Target, a putative phosphoglycerate mutase from Janibacter: MTQVHLVRHGRTTWQEAGRVQGSFAGEGEPVLTDTGREQVHDAAGHLLRSLGRGEVRLVTSDLARAVESATIIAEVLAEARTGDRVNEPQIEPWVDRRWREQHLGTMEGLRRDELAPEPTPEGADVSEIRWAAGESLRDVHDRLRPALVALEATPADVTDVVVVSHEHTIRVALAALRGHRHPWRRVDWSEPLPPGSVRSLSLPVLG

Starting design, a 78-residue minibinder: ELTIKQLDGNILEINGKKFKIKVDKDDEDQQRFILSSADDGKEVKIISKDLDTGKISSKTINEKDVKRIIQFFRISQI

Predicted starting complex, target first:
């Protein structure tokens, strides 16, 4: 049975500044703070105590804050595993843009107190509303679905898959992996998911 | 028409008044968004969401405004 560990990246410069992140990428994009790096280091230590003894795979969103978090995790895991096995290759993060945070369109980069609500269509489900030319939660689920299928197809000799991602995307992934028909509507907002948190679940083996 | 402004610490300003938002889960199929006045906690508004149907209800806030409040809360999480 394969365990999937969903890791939220560490605290970022834009979280400290009160700026909306979304999927903004490029010059000046949010990066980990010192506190963020510490949170990820602690998450990696937790993962070491939870991982099985088989193959471990590491997947990450392509956004800088996720890539840096995955790099820290890879280094910690590699040190723990290669001390006795000098010639084994290090775990290399596989970059998968389908794990990006929800795109928030023209709201990205704005301070939270600069935001203006958009009118919502009558009768529309909140999880299907696209903000500021960005994504809805349903859009996040739809692009994430093939990545979840790939997780379900993980070979039996892979004991753990570590996925570094973002708050909204992890919440959608959890709802989907728990088997809900419409995962975008069943996101659990009551469960805390602080930076550096890890959420783990067992995957059934396909076939 | 509500004027809504996102502030730090899960705080929304609604028509000039500040509210803290907390989410709890009554059971597997329902979530509540609890807005309490930030200054004294005495004014409380509750938005309930049925997770099976997606239906949103409030005794004190109309459906249109409820959706806008939830959108802003979700942005505060990222």
């Amino acid at each position: 049975m394969t365990q999937v560990h969903l890791v939220r990246h560490g605290r970022t410069t834009w979280q400290e500044a009160g700026r909306v992140q979304g999927s903004f990428a490029g010059e000046g994009e949010p990066v980990l703070t010192d506190t963020g790096r510490e949170q990820v280091h602690d998450a990696a230590g937790h993962l070491l105590r939870s991982l099985g003894r088989g193959e471990v795979r590491l997947v990450t969103s392509d956004l800088a804050r996720a890539v840096e978090s995955a790099t820290i995790i890879a280094e910690v895991l590699a040190e723990a595993r290669t001390g006795d096995r000098v010639n084994e290759p290090q775990i290399e993060p596989w970059v998968d843009r389908r794990w990006r945070e929800q795109h928030l369109g023209t709201m990205e980069g704005l301070r939270r107190d600069e935001l203006a609500p958009e009118p919502t269509p009558e009768g529309a489900d909140v999880s299907e509303i696209r903000w500021a030319a960005g994504e809805s939660l349903r859009d996040v689920h739809d692009r994430l679905r093939p990545a979840l299928v790939a997780l379900e197809a993980t070979p039996a000799d892979v004991t753990d898959v570590v996925v570094v991602s973002h708050e909204h995307t992890i919440r959608v992934a959890l709802a989907a992996l728990r088997g809900h028909r419409h995962p975008w509507r069943r996101v659990d907002w009551s469960e805390p998911l602080p930076p550096g948190s890890v959420r783990s679940l067992s995957l059934p083996v396909l076939g | 028409e509500l004027t809504i402004k996102q502030l730090d610490g899960n705080i929304l300003e609604i028509n000039g008044k500040k509210f803290k938002i907390k989410v709890d889960k009554d059971d597997e199929d329902q979530q509540r968004f609890i807005l309490s006045s930030a200054d004294d906690g005495k004014e409380v508004k509750i938005i309930s969401k049925d997770l099976d149907t997606g239906k949103i209800s409030s005794k004190t806030i109309n459906e249109k405004d409820v959706k806008r409040i939830i959108q802003f809360f979700r942005i505060s999480q990222i």

The site combined a largely nonpolar surface, including target M107, L115, P117 and W131, with a target loop carrying R186, D188 and W189. The binder laid its helix on the first and met the second with its strands and loops. All structures and changes in binding described here were predicted, not measured.

## Candidate 1: K25P

The predicted outcome of K25P, in the binder's third strand, was a loss of target engagement. Lysine had formed a salt bridge with target D188, whereas proline only grazed target S190, and the bridge from binder D29 to target R186 also disappeared. Proline lacks both a charge and a backbone NH, so it may have disturbed the strand as well as the ion pair.

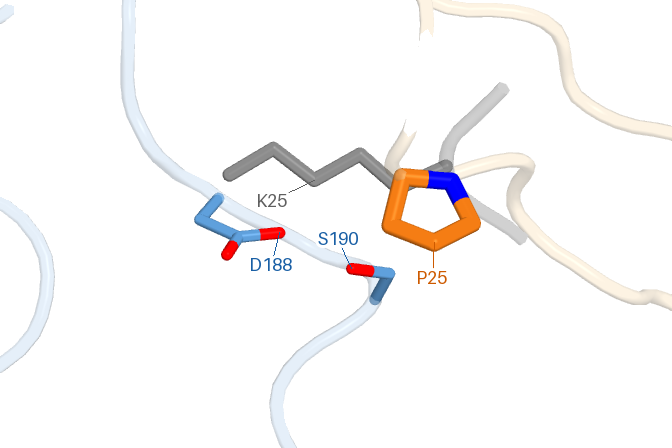
K25P near target D188 and S190, with the old side chain gray, the new one orange and target residues blue. Only one of the repeated predictions is pictured each time, with dashes for its possible hydrogen bonds; the text counts only contacts that most of the models share.

## Candidate 2: Q31N

With Q31N, in the fourth strand, predicted recognition of the target was intact. The shorter amide still hydrogen-bonded to the backbone of target V187 and W189, while its packing shifted from D188 to W189. Binder E28 and L51 lost backbone hydrogen bonds to target R186 at no evident net cost. The working design kept glutamine.

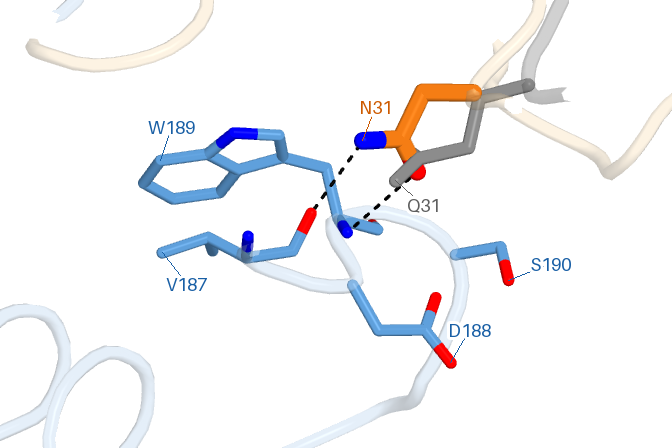
Q31N beside target V187, D188 and W189.

## Candidate 3: R74H

With R74H, in the helix, the binder's modelled hold on the target was essentially unchanged. Arginine had lain against target W131, L137 and W189. Histidine left W131 and L137, but reached target V126, hydrogen-bonded to W189 and kept the backbone bond to target H168. These exchanges apparently balanced, and the substitution was not adopted.

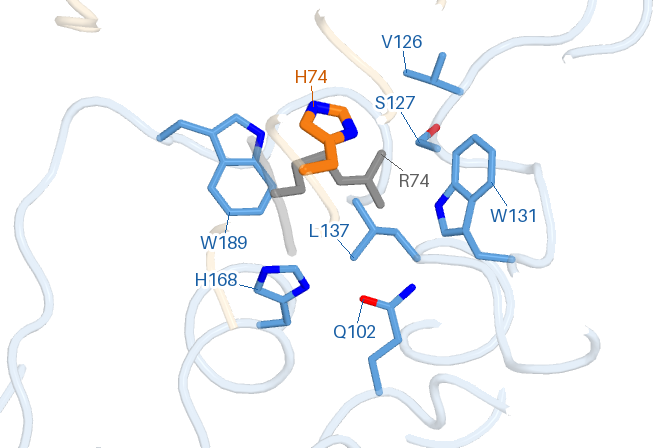
R74H among target V126, W131, L137, H168 and W189.

## Candidate 4: R74I

Following R74I, at the same helix position, the complex showed improved predicted binding. Isoleucine preserved the contacts with target W131, W189 and H168. Nearby, binder Q71 gained target P117 and E118, and binder F73 met W189, although some other packing was lost.

An aliphatic group probably suited the flanking tryptophans better than a polar one. Removing the charge seemed insufficient, since the largely neutral histidine had brought no gain. R74I entered the working design.

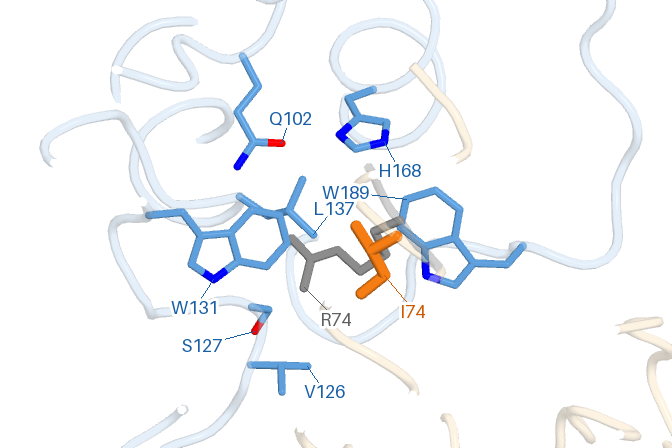
R74I among target W131, L137, H168 and W189.

## Candidate 5: E1M

The E1M variant, altered at the binder's N-terminus, was predicted to bind more weakly than the working design. Neither residue touched the target consistently. Farther away, binder Q71 lost target P117 and E118, while binder F72 and I78 gained packing. The contacts offered no clear explanation, and E1 stayed.

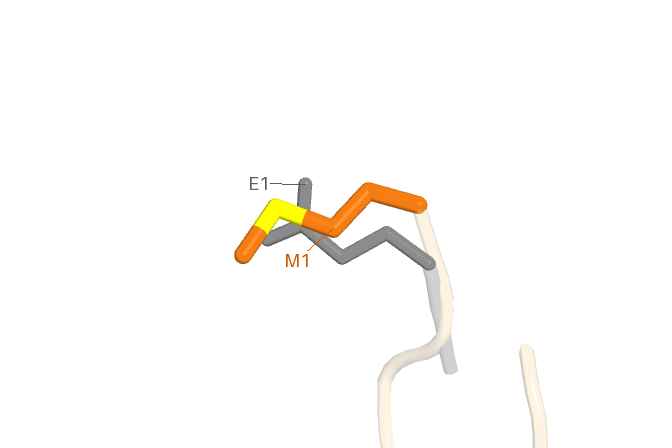
E1M, with no target residue near enough to be drawn.

## Candidate 6: I75V

For I75V, in the helix, the computed outcome was a loss of engagement. Isoleucine had nestled against target M107, P117 and W131, with a backbone hydrogen bond to target R112. Valine kept only M107 of these and picked up target V20. Being a carbon smaller, it probably could not span this nonpolar patch.

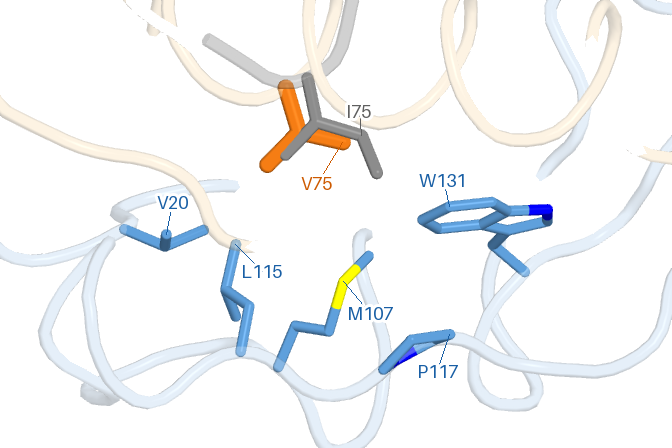
I75V with target V20, M107, P117 and W131.

## Candidate 7: Q31Y

In the Q31Y variant, predicted recognition of the target was poorer. From the fourth strand, tyrosine still leaned on target W189 and hydrogen-bonded to the V187 backbone, but the bond to the W189 backbone was gone. Binder K49 also let go of target R185. Since asparagine had been tolerated, the position seemed to favor an amide able to bond to both V187 and W189.

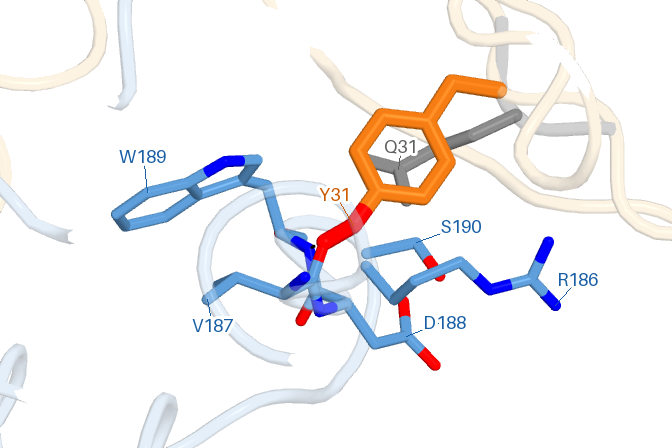
Q31Y beside the target loop from R186 to S190.

## Candidate 8: D52Y

With D52Y, in a binder loop, the modelled hold on the target was weaker. Aspartate had formed a salt bridge with target R186, which tyrosine merely brushed. Binder Q31 and Q71 also lost hydrogen bonds to the target backbone. An aromatic ring can stack on arginine, but here it appeared a poor replacement for an opposite charge.

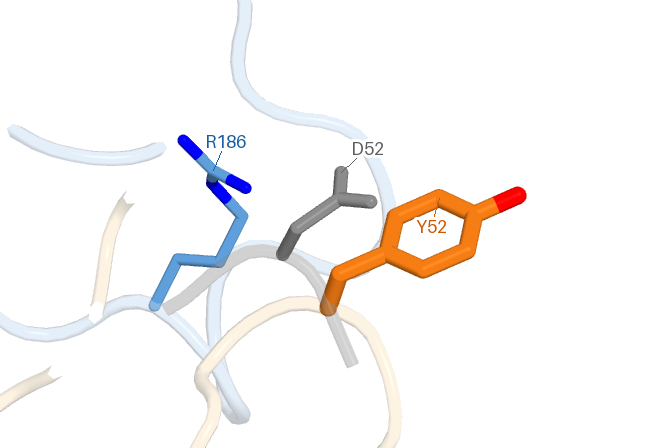
D52Y next to target R186.

## Candidate 9: Q31D

Following Q31D, the complex showed impaired binding in the prediction. The hydrogen bonds from this strand position to target V187 and W189 vanished, and binder F33 came away from W189. Aspartate is about the size of the tolerated asparagine, which pointed to chemistry as the cause: its carboxylate could not donate hydrogen bonds, and it sat near the negative charge of target D188.

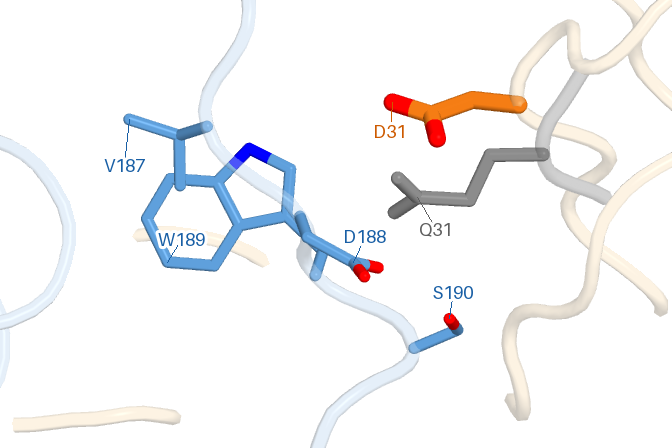
Q31D with target V187, D188 and W189.

## Candidate 10: R68I

The R68I variant, changed in the helix, was a stronger predicted binder than the working design. Arginine had hydrogen-bonded to the backbone of target P117, whereas isoleucine packed against that residue. Binder I4 joined it there, and binder F72 and D52 gained contacts with target A116 and R185 respectively, although binder Q71 withdrew from P117 and E118.

Covering the nonpolar proline ring was plausibly worth more than the hydrogen bonds surrendered. R68I was carried forward alongside R74I.

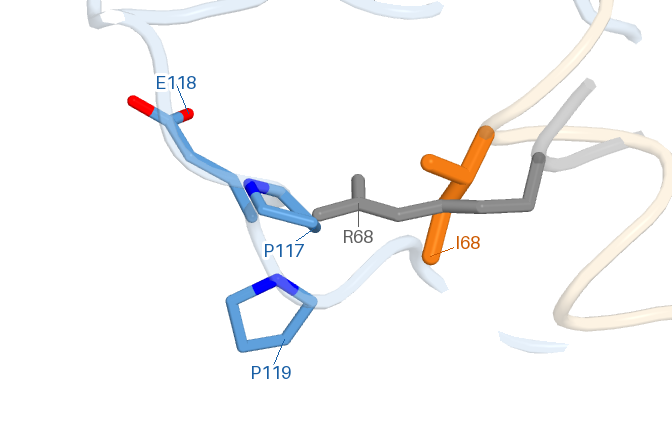
R68I beside target P117, E118 and P119.

## Candidate 11: E28W

The predicted outcome of E28W, in a binder loop, was a large loss of engagement. Glutamate had made a backbone hydrogen bond with target R186, while tryptophan found no lasting partner. Binder K49, K67 and I78 also lost contacts, with target R185, T120 and R8 respectively. Such scattered losses suggested that the bulky ring, or the missing negative charge near R186, altered how the whole binder sat.

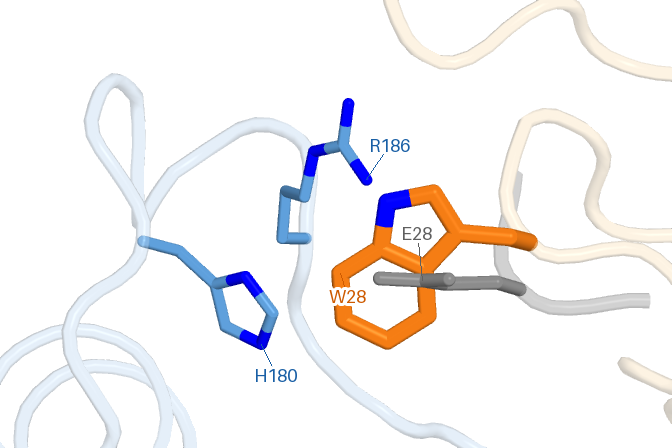
E28W with target H180 and R186.

## Candidate 12: F33L

With F33L, in the fourth strand, computed recognition of the target was poorer. Phenylalanine had rested on target W189, but leucine made no stable contact. Binder K67 lost target A124 and V126, and new contacts from binder K49 and Q71 did not compensate. Meeting the tryptophan probably took the reach and flat face of an aromatic ring.

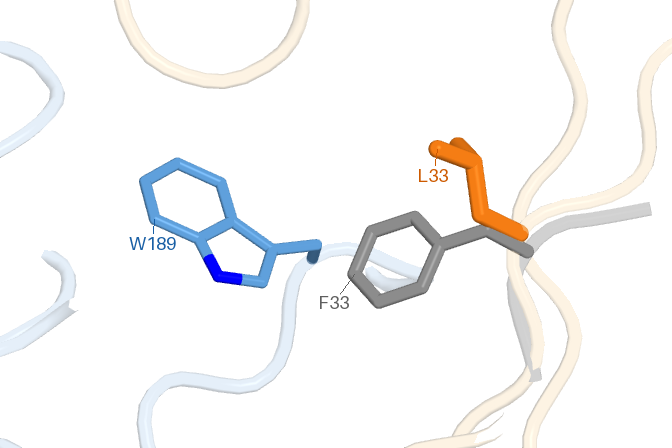
F33L near target W189.

## Candidate 13: F72V

In the F72V variant, the binder's predicted hold on the target was weaker. From the helix, phenylalanine had covered target L115, A116, P117 and W131, whereas valine scarcely reached the last two. Binder E28 and D29 also lost their bonds to target R186, despite some gains elsewhere. Valine was presumably too small for this broad surface, and F72 stayed.

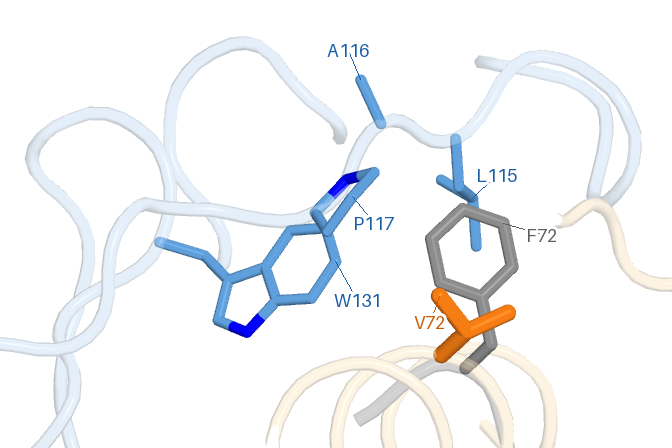
F72V with target L115, A116, P117 and W131.

## Candidate 14: I74M

Following I74M, in the helix, the complex showed improved computed binding. Methionine kept the backbone hydrogen bond to target H168 and the packing against target W189, but no longer packed against H168 and found no new partner. The contacts therefore did not explain the gain. An unbranched, flexible side chain may have suited the helix better while remaining nonpolar. M74 passed into the working design.

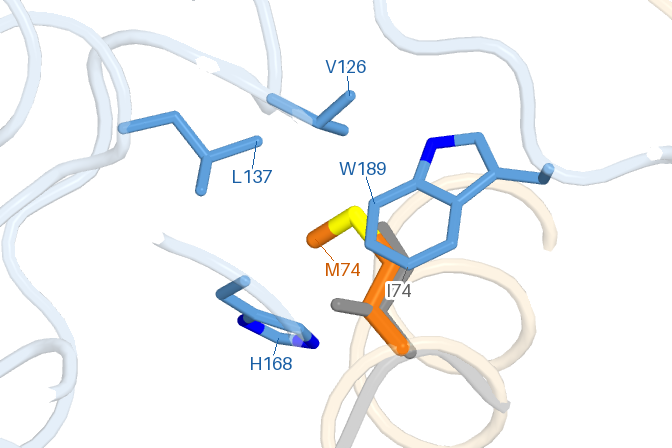
I74M among target V126, L137, H168 and W189.

## Candidate 15: I78L

The I78L variant, altered at the binder's C-terminus, was about equal to the working design in predicted binding. Leucine retained the backbone hydrogen bonds to target R8, Q15 and Q21 and the packing against target E101 and H168, adding L104. Anchoring through the backbone may have made the side chain's branching unimportant. Isoleucine was kept.

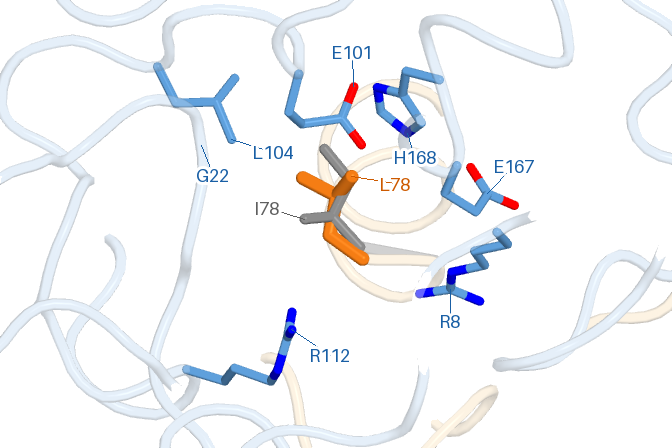
I78L with target R8, E101, L104 and H168.

## The resulting design

The best design carried R68I and R74M, the latter reached by way of isoleucine. It was predicted to bind far better than the starting design, with a confidently modelled interface.

Final sequence: ELTIKQLDGNILEINGKKFKIKVDKDDEDQQRFILSSADDGKEVKIISKDLDTGKISSKTINEKDVKIIIQFFMISQI

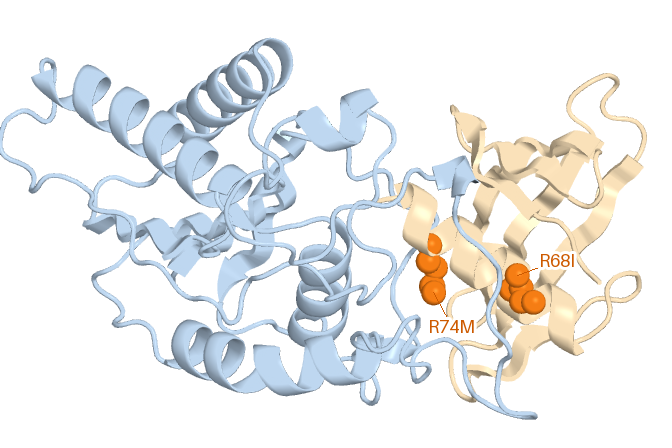
The final complex, with the target pale blue, the binder pale orange and the side chains that differ from the start, I68 and M74, as orange spheres.

## What the predictions favored

Along the binder's helix, the predictions favored nonpolar side chains of sufficient reach: isoleucine at 68 against target P117, phenylalanine at 72 over target L115 to P117, and isoleucine at 75 by target M107. At 74, beside target W189, methionine was preferred to isoleucine, and isoleucine to arginine or histidine. Terminal position 78 accepted isoleucine or leucine.

Facing the target loop from R186 to W189, they favored matched chemistry in the binder: lysine at 25 for target D188, acidic residues at 28 and 52 near target R186, an amide at 31 for the loop's backbone, and an aromatic ring at 33 for W189.

The changes to avoid, by these predictions, were shrinking binder residues 33, 72 or 75, placing proline at 25, bringing a carboxylate close to target D188, and putting bulky aromatics at 28, 31 or 52. Methionine at position 1 was also disfavored, although it lay outside the interface.